The part of the target covered by this binder is a mostly greasy patch where a β-strand, a helix and several loops meet. The target is the nucleotide-binding universal stress protein (UspA family) from *Dyella*, possibly one domain of it. The binder is a minibinder of 63 residues.

Target sequence: MFKRIMIPTDGSALSEKAIALGVELAASLKASVCGFYAAPTFHMVSSVIDVIEATPADYVKEAIQRVERYLEAINAACRQAGVACECAHEFNDHPYQAIVRVAAEQRCDLVVMASHGRHGVSRLLLGSETAKVLLESSVPVLVCH

Starting binder sequence: EIILAYNGKIYARLDDSGRVYFEEPEYYPEHKEELRRMKEKGKSYIELIKFMLEFAEKVKEDR

A model of the two together, with the target as the first chain:
């Protein structure tokens, strides 16, 4: 039975479609949603500057605002649909690893996520992170094109 | 298009016209007839996806 759905987002338009689909599905199944964003870690813009040990304040502020914005998209969709929602984020440069691990930790039994498609070339062309989630996930994955 | 995958395998797809494809349709002829009835009744895109998920659960249990 599907009772808890992981919906990862990266803020893209396609991930917004995955949110809409996953939330509507959760409402129909009477399942809860775990919203998730794997945010990129801080990258040194200048690797030749050894004295920069901290993330510039503006970069950190924008990163936090992005996490809040992306997770709020999921929270708002769930709120409108009457779906119970818990959101999480993690700083990780390998989103597929975070998605698979957090889905297991949160006892999700389904993942709903976005993919990439190419114009008229292949309907099975997946982004590298989505393809890795399909290979590593111990639960079913619904992929939105 | 919506793709259902499990254990690194694609099990089913739902295209933009509402047509469902199972990767191994010879195992599930009764699902084909049920899909036809669902389309005739105008079942929603979400109901088709739920049907695909029920299929995945049956395959998992039959192992």
């Amino acid at each position: 039975m599907f009772k808890r759905i992981m919906i990862p987002t990266d803020g893209s338009a396609l991930s917004e479609k995955a949110i809409a689909l996953g939330v509507e599905l959760a409402a129909s199944l009477k399942a809860s949603v775990c919203g998730f964003y794997a945010a990129p870690t801080f990258h040194m813009v200048s690797s030749v500057i050894d004295v920069i040990e901290a993330t510039p304040a503006d970069y950190v502020k924008e990163a936090i605002q992005r996490v809040e914005r992306y997770l709020e998209a999921i929270n708002a969709a769930c709120r409108q649909a009457g779906v119970a929602c818990e959101c999480a984020h993690e700083f990780n440069d390998h989103p597929y690893q975070a998605i698979v691990r957090v889905a297991a930790e949160q006892r999700c039994d389904l993942v709903v996520m976005a993919s990439h498609g190419r114009h008229g070339v292949s309907r099975l062309l997946l982004g590298s992170e989505t393809a890795k989630v399909l290979l590593e996930s111990s639960v079913p994955v619904l992929v939105c094109h | 298009e919506i793709i259902l995958a499990y254990n690194g395998k694609i099990y089913a797809r739902l295209d933009d016209s509402g047509r469902v494809y199972f990767e191994e349709p010879e195992y599930y002829p009764e699902h084909k007839e049920e899909l036809r009835r669902m389309k005739e009744k105008g079942k929603s895109y979400i109901e088709l996806i739920k049907f695909m998920l029920e299929f995945a659960e049956k395959v998992k249990e039959d192992r």

Every structure and every outcome described here was computed; nothing was tested in an assay.

On the target, the strand residues Val141 to Cys144 run through the patch. Beside them lie the helix residues Leu21, Glu24, Leu25, Ser28 and Leu29, with Phe2, Leu110 and the loop from Ser138 to Pro140 close by.

The starting binder met this surface with two elements. Its first strand lay along the target's strand: the backbones of binder Glu1, Ile3 and Ala5 hydrogen-bonded to the backbones of target His145, Val143 and Val141, and binder Gly8 did the same with target Leu134. Its second helix set Ile46, Ile49 and Leu53 against the target's nonpolar residues, while Lys50 hydrogen-bonded to target Ser28. This design was the first incumbent, and each round below was compared with the incumbent of its moment.

### Round 1: binder positions 3, 4, 5 and 50

Four swaps came together: methionine in place of Ile3, phenylalanine in place of Leu4, methionine in place of Ala5, and aspartate in place of Lys50. The set was predicted to destabilize the complex severely, and the incumbent stayed. Before the swaps, Ile3 packed against target His145, Leu4 against Leu142 and Ala5 against Leu134, while Lys50 bonded to Ser28 and lay against Leu29. Afterwards the model could not place the binder with any confidence, so no new contacts can be read. Reversing the charge at position 50 may have hurt, but four simultaneous changes leave the blame unassigned.

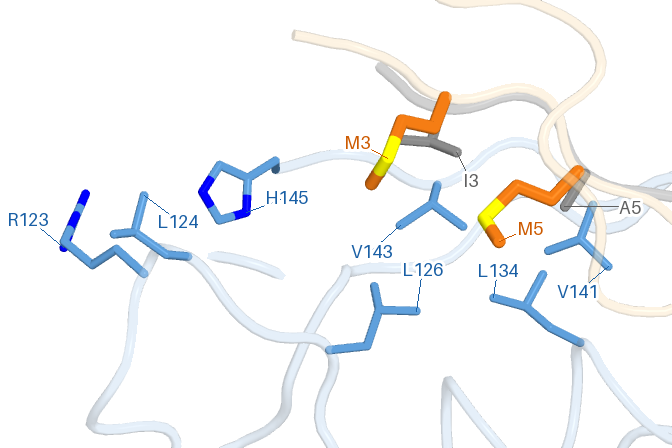
Methionine in place of binder Ile3 and Ala5, with the old side chains gray, the new ones orange and target residues, including Leu134, Val141, Val143 and His145, blue. These views use one predicted model apiece and draw its polar contacts as dashes; the description keeps to bonds found in a majority of the models.

### Round 2: binder positions 46 and 47

Serine in place of Ile46 was paired with alanine in place of Glu47, both on the second helix. The pair underperformed the incumbent in silico by a wide margin and was dropped. Ile46 had packed on target Glu24 and Leu25, whereas Glu47 had no lasting contact with the target. The new complex had no trustworthy arrangement. A likely factor is that serine, small and polar, offers little to a nonpolar neighbor such as target Leu25, though the alanine swap was never separated from it.

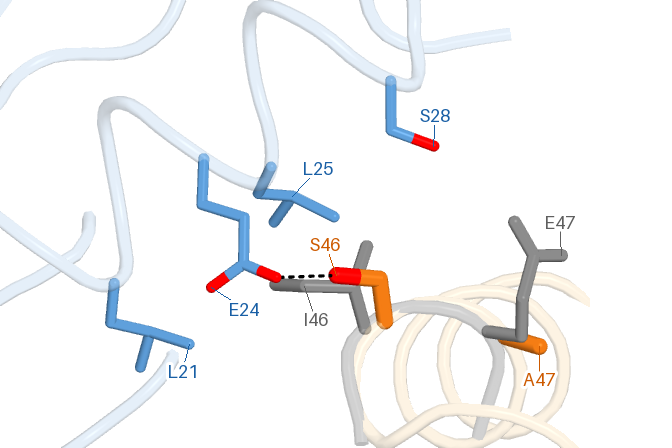
Serine in place of binder Ile46 and alanine in place of Glu47, near target Leu21, Glu24, Leu25 and Ser28.

### Round 3: binder positions 1 and 5

Here tryptophan in place of Glu1 joined phenylalanine in place of Ala5, at the start of the binder and in its first strand. Predicted affinity was essentially unchanged, and the incumbent was kept. Trp1 held the backbone bond to target His145, packed on Ser115, Val143 and His145, and added a side-chain hydrogen bond to the backbone of Arg123. Phe5 kept its backbone bond to Val141 and reached Val143 as well as Leu134. Against these gains, binder Gly8 lost its backbone bond to target Leu134. That loss may have offset the added packing; in any case, more contacts did not bring a better ranking.

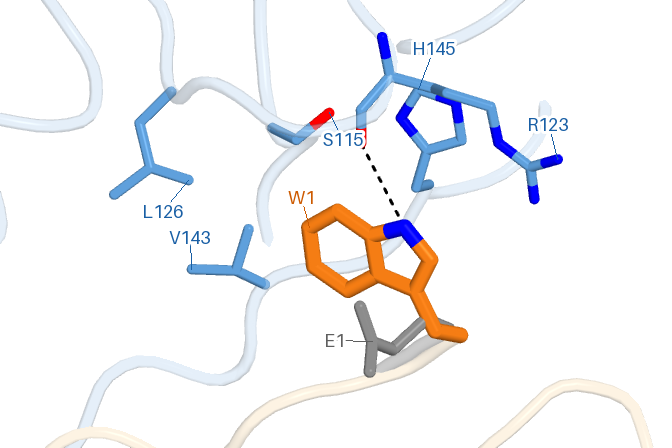
Tryptophan in place of binder Glu1, beside target Ser115, Arg123, Val143 and His145.

### Round 4: binder positions 3 and 53

The swaps were valine in place of Ile3, on the first strand, and methionine in place of Leu53, on the second helix. Together they were far inferior to the incumbent by the score, and neither was carried forward. Ile3 had paired with target Val143 through its backbone and packed on His145; Leu53 had filled a pocket of target Phe2, Leu25, Leu110 and Leu142. The prediction no longer settled on a reliable complex. Both swaps exchange one nonpolar side chain for another, so polarity cannot be the reason, and the contacts do not show which one mattered.

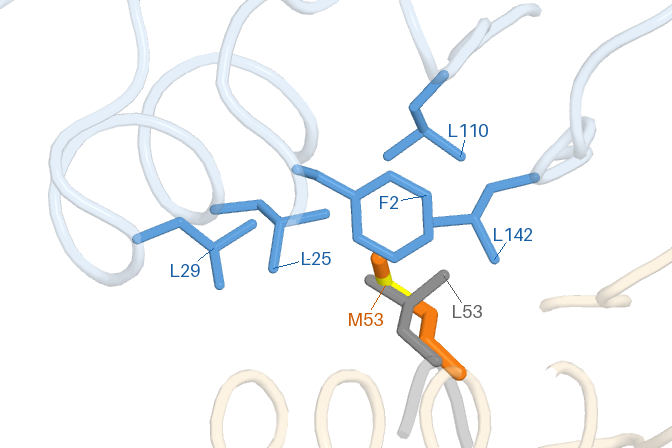
Methionine in place of binder Leu53, among target Phe2, Leu25, Leu110 and Leu142.

### Round 5: binder positions 4 and 49

Tyrosine in place of Leu4 was tried with phenylalanine in place of Ile49. The combination was predicted to diminish binding greatly, leaving the incumbent in place. Leu4 had packed on target Leu142, and Ile49 had sat against Leu21, Leu25 and Leu142. With both aromatic rings in place, the pose could not be trusted. Each new side chain is larger than the old one, and crowding is a reasonable suspicion at either position.

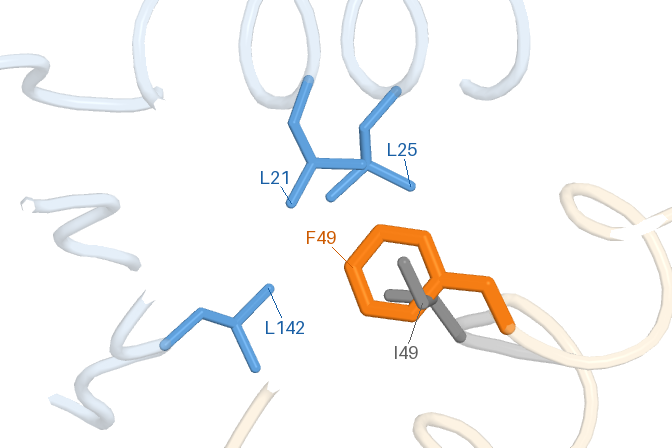
Phenylalanine in place of binder Ile49, facing target Leu21, Leu25 and Leu142.

### Round 6: binder positions 4 and 34

Alanine in place of Leu4 came with arginine in place of Glu34, which sits on the binder's first helix. The pair was predicted to stabilize the complex by a large margin, and both swaps passed into a new incumbent. Leu4 had packed on target Leu142; Ala4 only grazed Val141 and Leu142. Residue 34 had no steady target contact before or after, while binder Ala56 newly packed on target Pro140. So small a gain in contact does not account for so large an improvement. Position 4 may simply favor a small side chain, but arginine 34 came along and could have contributed.

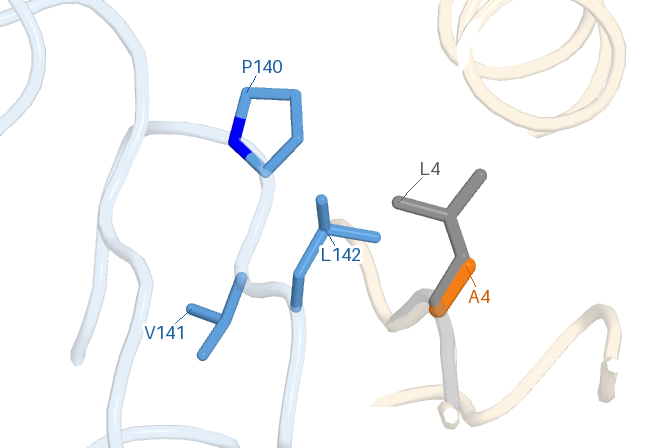
Alanine in place of binder Leu4, near target Pro140, Val141 and Leu142.

### Round 7: binder positions 6 and 53

Phenylalanine went in place of both Tyr6, on the first strand, and Leu53, on the second helix. In silico this version fell far below the incumbent, which remained. Tyr6 had been packing on target Val139 and Pro140, and Leu53 on Phe2, Leu110 and Leu142. No dependable placement survived the change. The swap at 6 removes only a hydroxyl, while the one at 53 puts a ring where leucine had been; the latter looks the more disruptive, but the two were not tested apart.

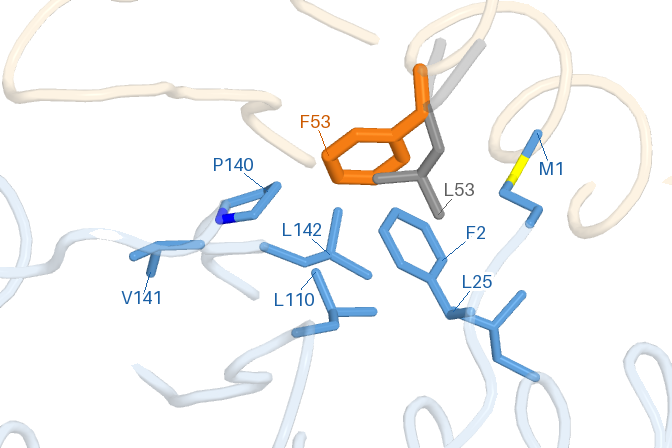
Phenylalanine in place of binder Leu53, surrounded by target Phe2, Leu25, Leu110 and Leu142.

### Round 8: binder positions 11 and 57

Tryptophan in place of Tyr11, on the second strand, was combined with leucine in place of Glu57, near the end of the second helix. Predicted affinity increased plainly, and the incumbent now carried both. Residue 11 touched nothing on the target in either version. Glu57 had no steady contact in the incumbent, but Leu57 packed on target Phe2. Elsewhere, binder Glu54 gained packing on Met1 and Ile46 lost its packing on Leu25. A nonpolar side chain beside Phe2 probably suits that spot better than a charged one, although the share owed to Trp11 is unknown.

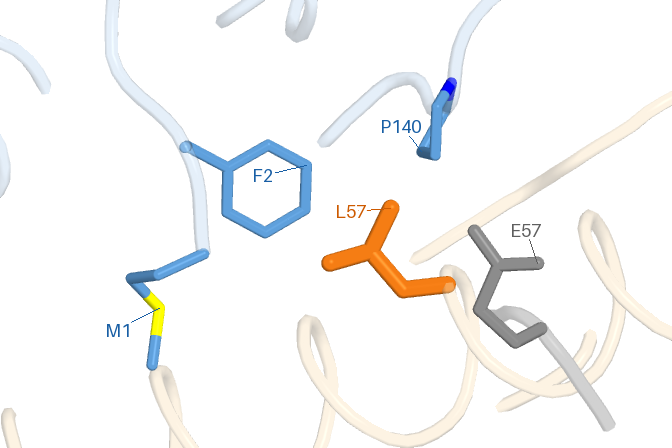
Leucine in place of binder Glu57, near target Met1, Phe2 and Pro140.

### Round 9: binder positions 3 and 62

Leucine in place of Ile3 was accompanied by asparagine in place of Asp62, close to the binder's end. The score put this version level with the incumbent, so neither swap was kept. Leu3 reproduced what Ile3 had done, with a backbone bond to target Val143 and packing on the same residue. Residue 62 was clear of the target throughout. Along the second helix, Ile46 and Lys50 gained packing on target Leu25, while Ile49 and Leu53 lost it and Glu54 let go of Met1. Leucine and isoleucine are alike in size and polarity, which fits the flat result.

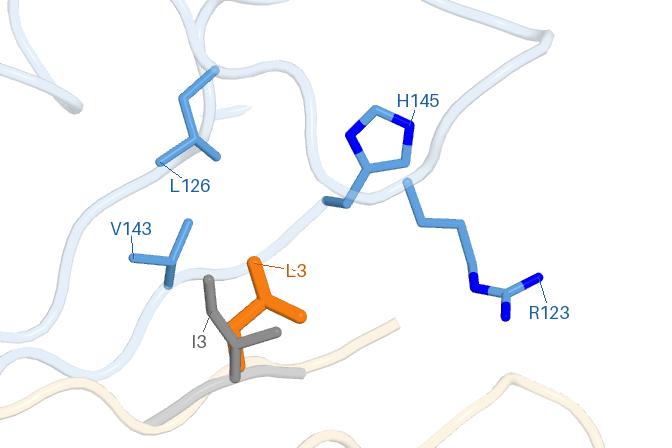
Leucine in place of binder Ile3, beside target Leu126, Val143 and His145.

### Round 10: binder positions 1, 50, 54 and 57

The four swaps were lysine in place of Glu1, phenylalanine in place of Lys50, leucine in place of Glu54, and valine in place of Leu57. As a set they were predicted to destabilize the complex drastically, and the incumbent stood. It had held target His145 through the backbone of Glu1, Ser28 through two hydrogen bonds from Lys50, Met1 through Glu54 and Phe2 through Leu57. None of this could be confirmed in the new prediction, which lacked a credible pose. Phenylalanine cannot form the side-chain hydrogen bonds that Lys50 made, a probable cost, but the other three swaps were present too.

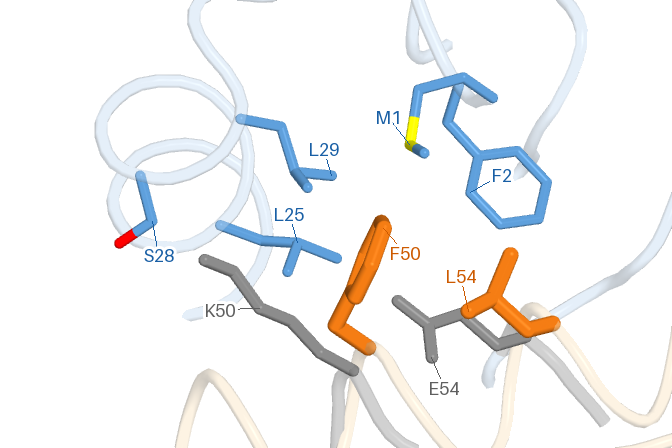
Phenylalanine in place of binder Lys50 and leucine in place of Glu54, near target Met1, Phe2, Ser28 and Leu29.

### Round 11: binder positions 50 and 57

Arginine in place of Lys50 was tried with tyrosine in place of Leu57. By the score the pair was much inferior, and the incumbent did not change. Arg50 kept every listed contact of Lys50: hydrogen bonds to the side chain and backbone of target Ser28, and packing on Ser28 and Leu29. Tyr57 merely brushed Phe2, where Leu57 had packed, and binder Ala56 lost Pro140. The weakened packing around position 57 is the visible change, yet it seems too small to explain the whole drop.

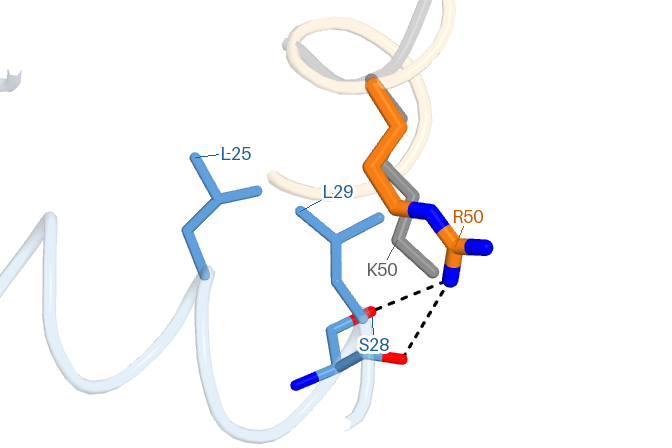
Arginine in place of binder Lys50, near target Leu25, Ser28 and Leu29.

### Round 12: binder positions 5, 6, 7 and 53

This round combined tryptophan in place of Ala5, phenylalanine in place of Tyr6, methionine in place of Asn7, and isoleucine in place of Leu53. Modelled binding dropped sharply, and all four were discarded. Trp5 spread over target Leu126, Leu134 and Val143 while keeping its backbone bond to Val141. Phe6 packed on Val139 and Pro140, and Ile53 matched the contacts of Leu53. Met7, however, lost the light touch Asn7 had on Leu134, and the backbone bond from binder Gly8 to Leu134 disappeared. That bond had also vanished in round 3 without a net penalty, so its loss alone is a weak explanation.

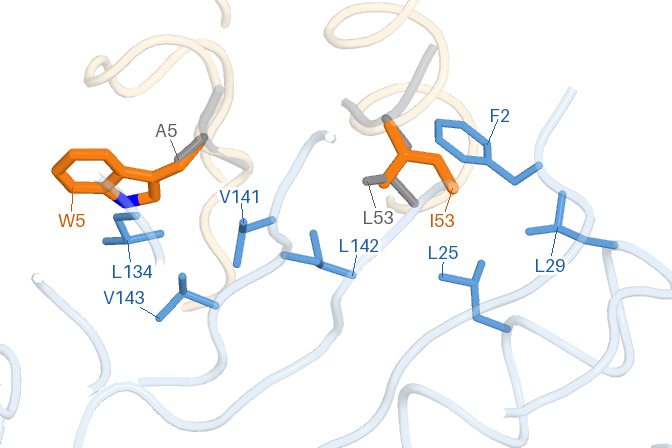
Tryptophan in place of binder Ala5 and isoleucine in place of Leu53, with target Phe2, Leu110's neighbor Leu142, Leu134 and Val143 among the residues nearby.

### Round 13: binder positions 3, 6, 44 and 45

Leucine in place of Ile3, tryptophan in place of Tyr6, threonine in place of Ser44 and arginine in place of Tyr45 were made together. The set outperformed the incumbent in silico by a plain margin, and all four were carried forward. Leu3 again kept the backbone bond and packing at target Val143. Trp6 packed on Ser138, Val139 and Pro140, where Tyr6 had reached only Pro140. Thr44 stayed away from the target, Arg45 grazed Leu21 just as Tyr45 had, and Ala56 lost Pro140. The larger aromatic surface of Trp6 is the most visible gain, though the four swaps were not separated.

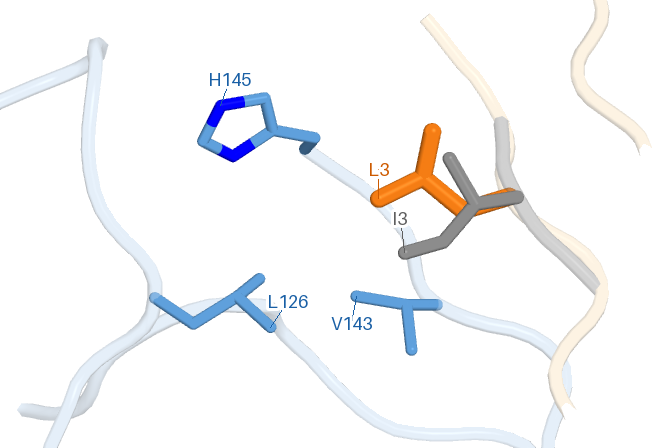
Leucine in place of binder Ile3, near target Leu126, Val143 and His145.

### Round 14: binder positions 7, 23, 60 and 61

The swaps were glycine in place of Asn7, alanine in place of Glu23, methionine in place of Lys60, and lysine in place of Glu61. Together they left predicted affinity about where it was, and the incumbent was retained. Gly7 touched target Leu134 as lightly as Asn7 had. Met60 packed on Pro140, where Lys60 had only skimmed Ser138 and Pro140; residues 23 and 61 had no steady target contact. A nonpolar side chain plausibly packs better on proline, but this contact brought no overall gain.

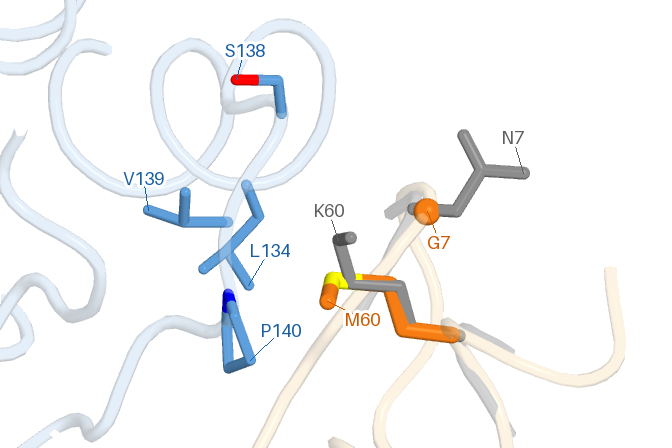
Methionine in place of binder Lys60 and glycine in place of Asn7, near target Leu134, Ser138, Val139 and Pro140.

### Round 15: binder positions 1 and 5

Asparagine in place of Glu1 was paired with methionine in place of Ala5. The model expected weaker binding, a plain loss, and the incumbent held. Asn1 preserved the backbone bond to target His145 and even packed on that residue. Met5 retained both the packing on Leu134 and the backbone bond to Val141. Nothing in these contacts explains the decline.

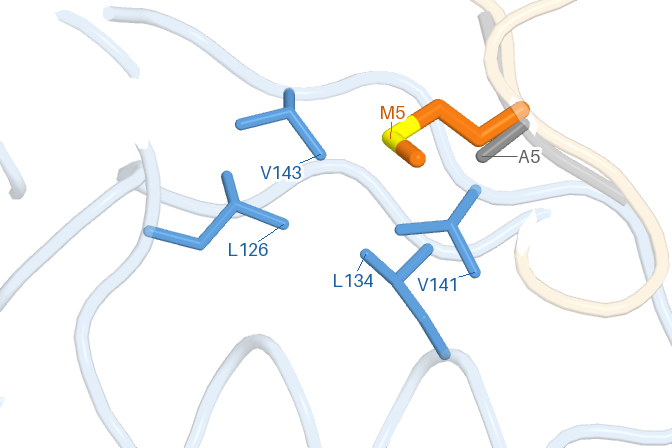
Methionine in place of binder Ala5, near target Leu126, Leu134, Val141 and Val143.

### Round 16: binder positions 42 and 61

Aspartate in place of Gly42, in a loop, accompanied lysine in place of Glu61. The predicted ranking barely moved, and neither swap was adopted. Both residues were clear of the target before and after. On the second helix, binder Ile46 gained packing on target Leu25 while Leu53 lost it. With no direct contact at either site, a small effect is unsurprising.

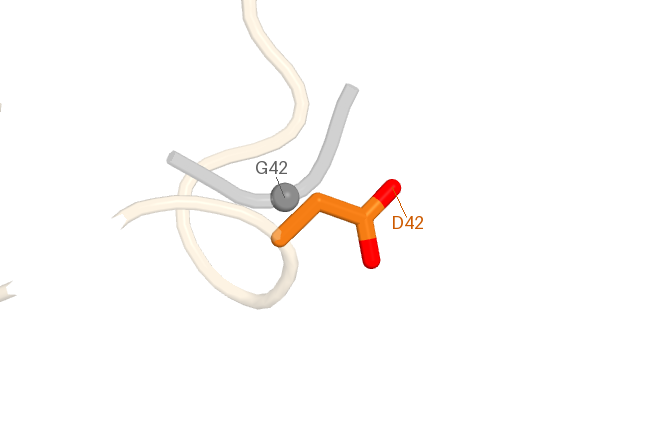
Aspartate in place of binder Gly42, with no target residue close enough to be drawn.

### Round 17: binder positions 2, 8, 45 and 53

Threonine in place of Ile2, arginine in place of Gly8, phenylalanine in place of Arg45 and isoleucine in place of Leu53 were introduced at once. They were predicted to diminish binding very strongly, and the incumbent was left untouched. Ile2 had packed on target Leu21, Leu142 and Cys144, Gly8 had bonded to Leu134 through its backbone, Arg45 had grazed Leu21, and Leu53 had packed on Phe2, Leu25, Leu110 and Leu142. The new version had no convincing pose. Threonine is more polar than isoleucine and may suit the greasy site at position 2 poorly, but the damage cannot be assigned to one swap.

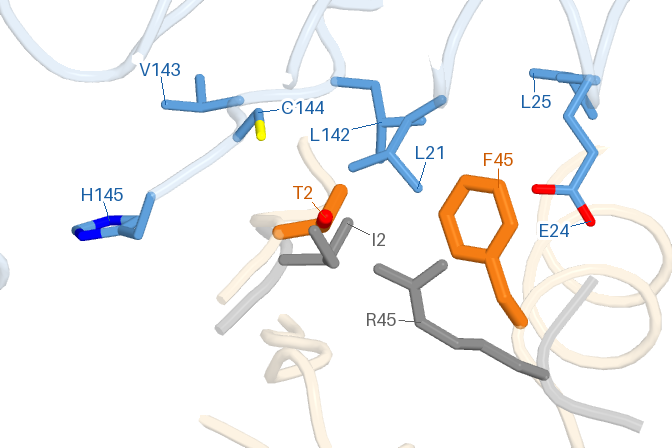
Threonine in place of binder Ile2 and phenylalanine in place of Arg45, near target Leu21, Leu25, Leu142 and Cys144.

### The best design

The incumbent formed in round 13 was the overall best, and its predicted ranking was far above that of the start. It combined Leu3, Ala4, Trp6, Trp11, Arg34, Thr44, Arg45 and Leu57.

Final binder sequence: EILAAWNGKIWARLDDSGRVYFEEPEYYPEHKERLRRMKEKGKTRIELIKFMLEFALKVKEDR

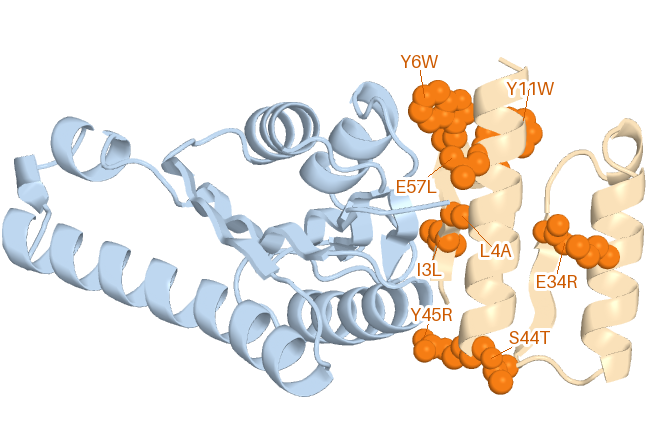
The whole final complex, with the target pale blue, the binder pale orange and the side chains that differ from the start shown as orange spheres.

### What this target wants from a binder

The predictions favor a strand laid along target Val141 to His145, held by backbone hydrogen bonds from binder positions 1, 3 and 5, with position 8 adding one to Leu134. Within that strand, position 2 carried a nonpolar isoleucine against Leu21, Leu142 and Cys144. Position 3 accepted leucine as readily as isoleucine. Position 4 appeared to want a small residue: alanine was in a much better pair, phenylalanine and tyrosine in failed sets. Alanine also remained the choice at position 5, where larger side chains gave no gain in any combination. At position 6, tryptophan covered the Ser138 to Pro140 loop and belonged to a better set, while phenylalanine appeared only in poor ones.

The helix needs nonpolar side chains at positions 46, 49 and 53, facing target Leu21, Leu25, Leu110, Leu142 and Phe2. Leu53 deserves particular caution, since methionine, phenylalanine and isoleucine all appeared in sets that did far worse, though never alone. Lysine at 50 reached Ser28 and Leu29; aspartate, phenylalanine and arginine there also came only with large losses. Leucine at 57 suited Phe2, and neither valine nor tyrosine was in a set that matched it.

The predictions advise against polar replacements in the greasy core, added bulk at position 4, and counting contacts as proof of improvement. Positions 7, 23, 42, 60, 61 and 62 each took at least one swap with little predicted effect, which makes them safer places to vary than the core.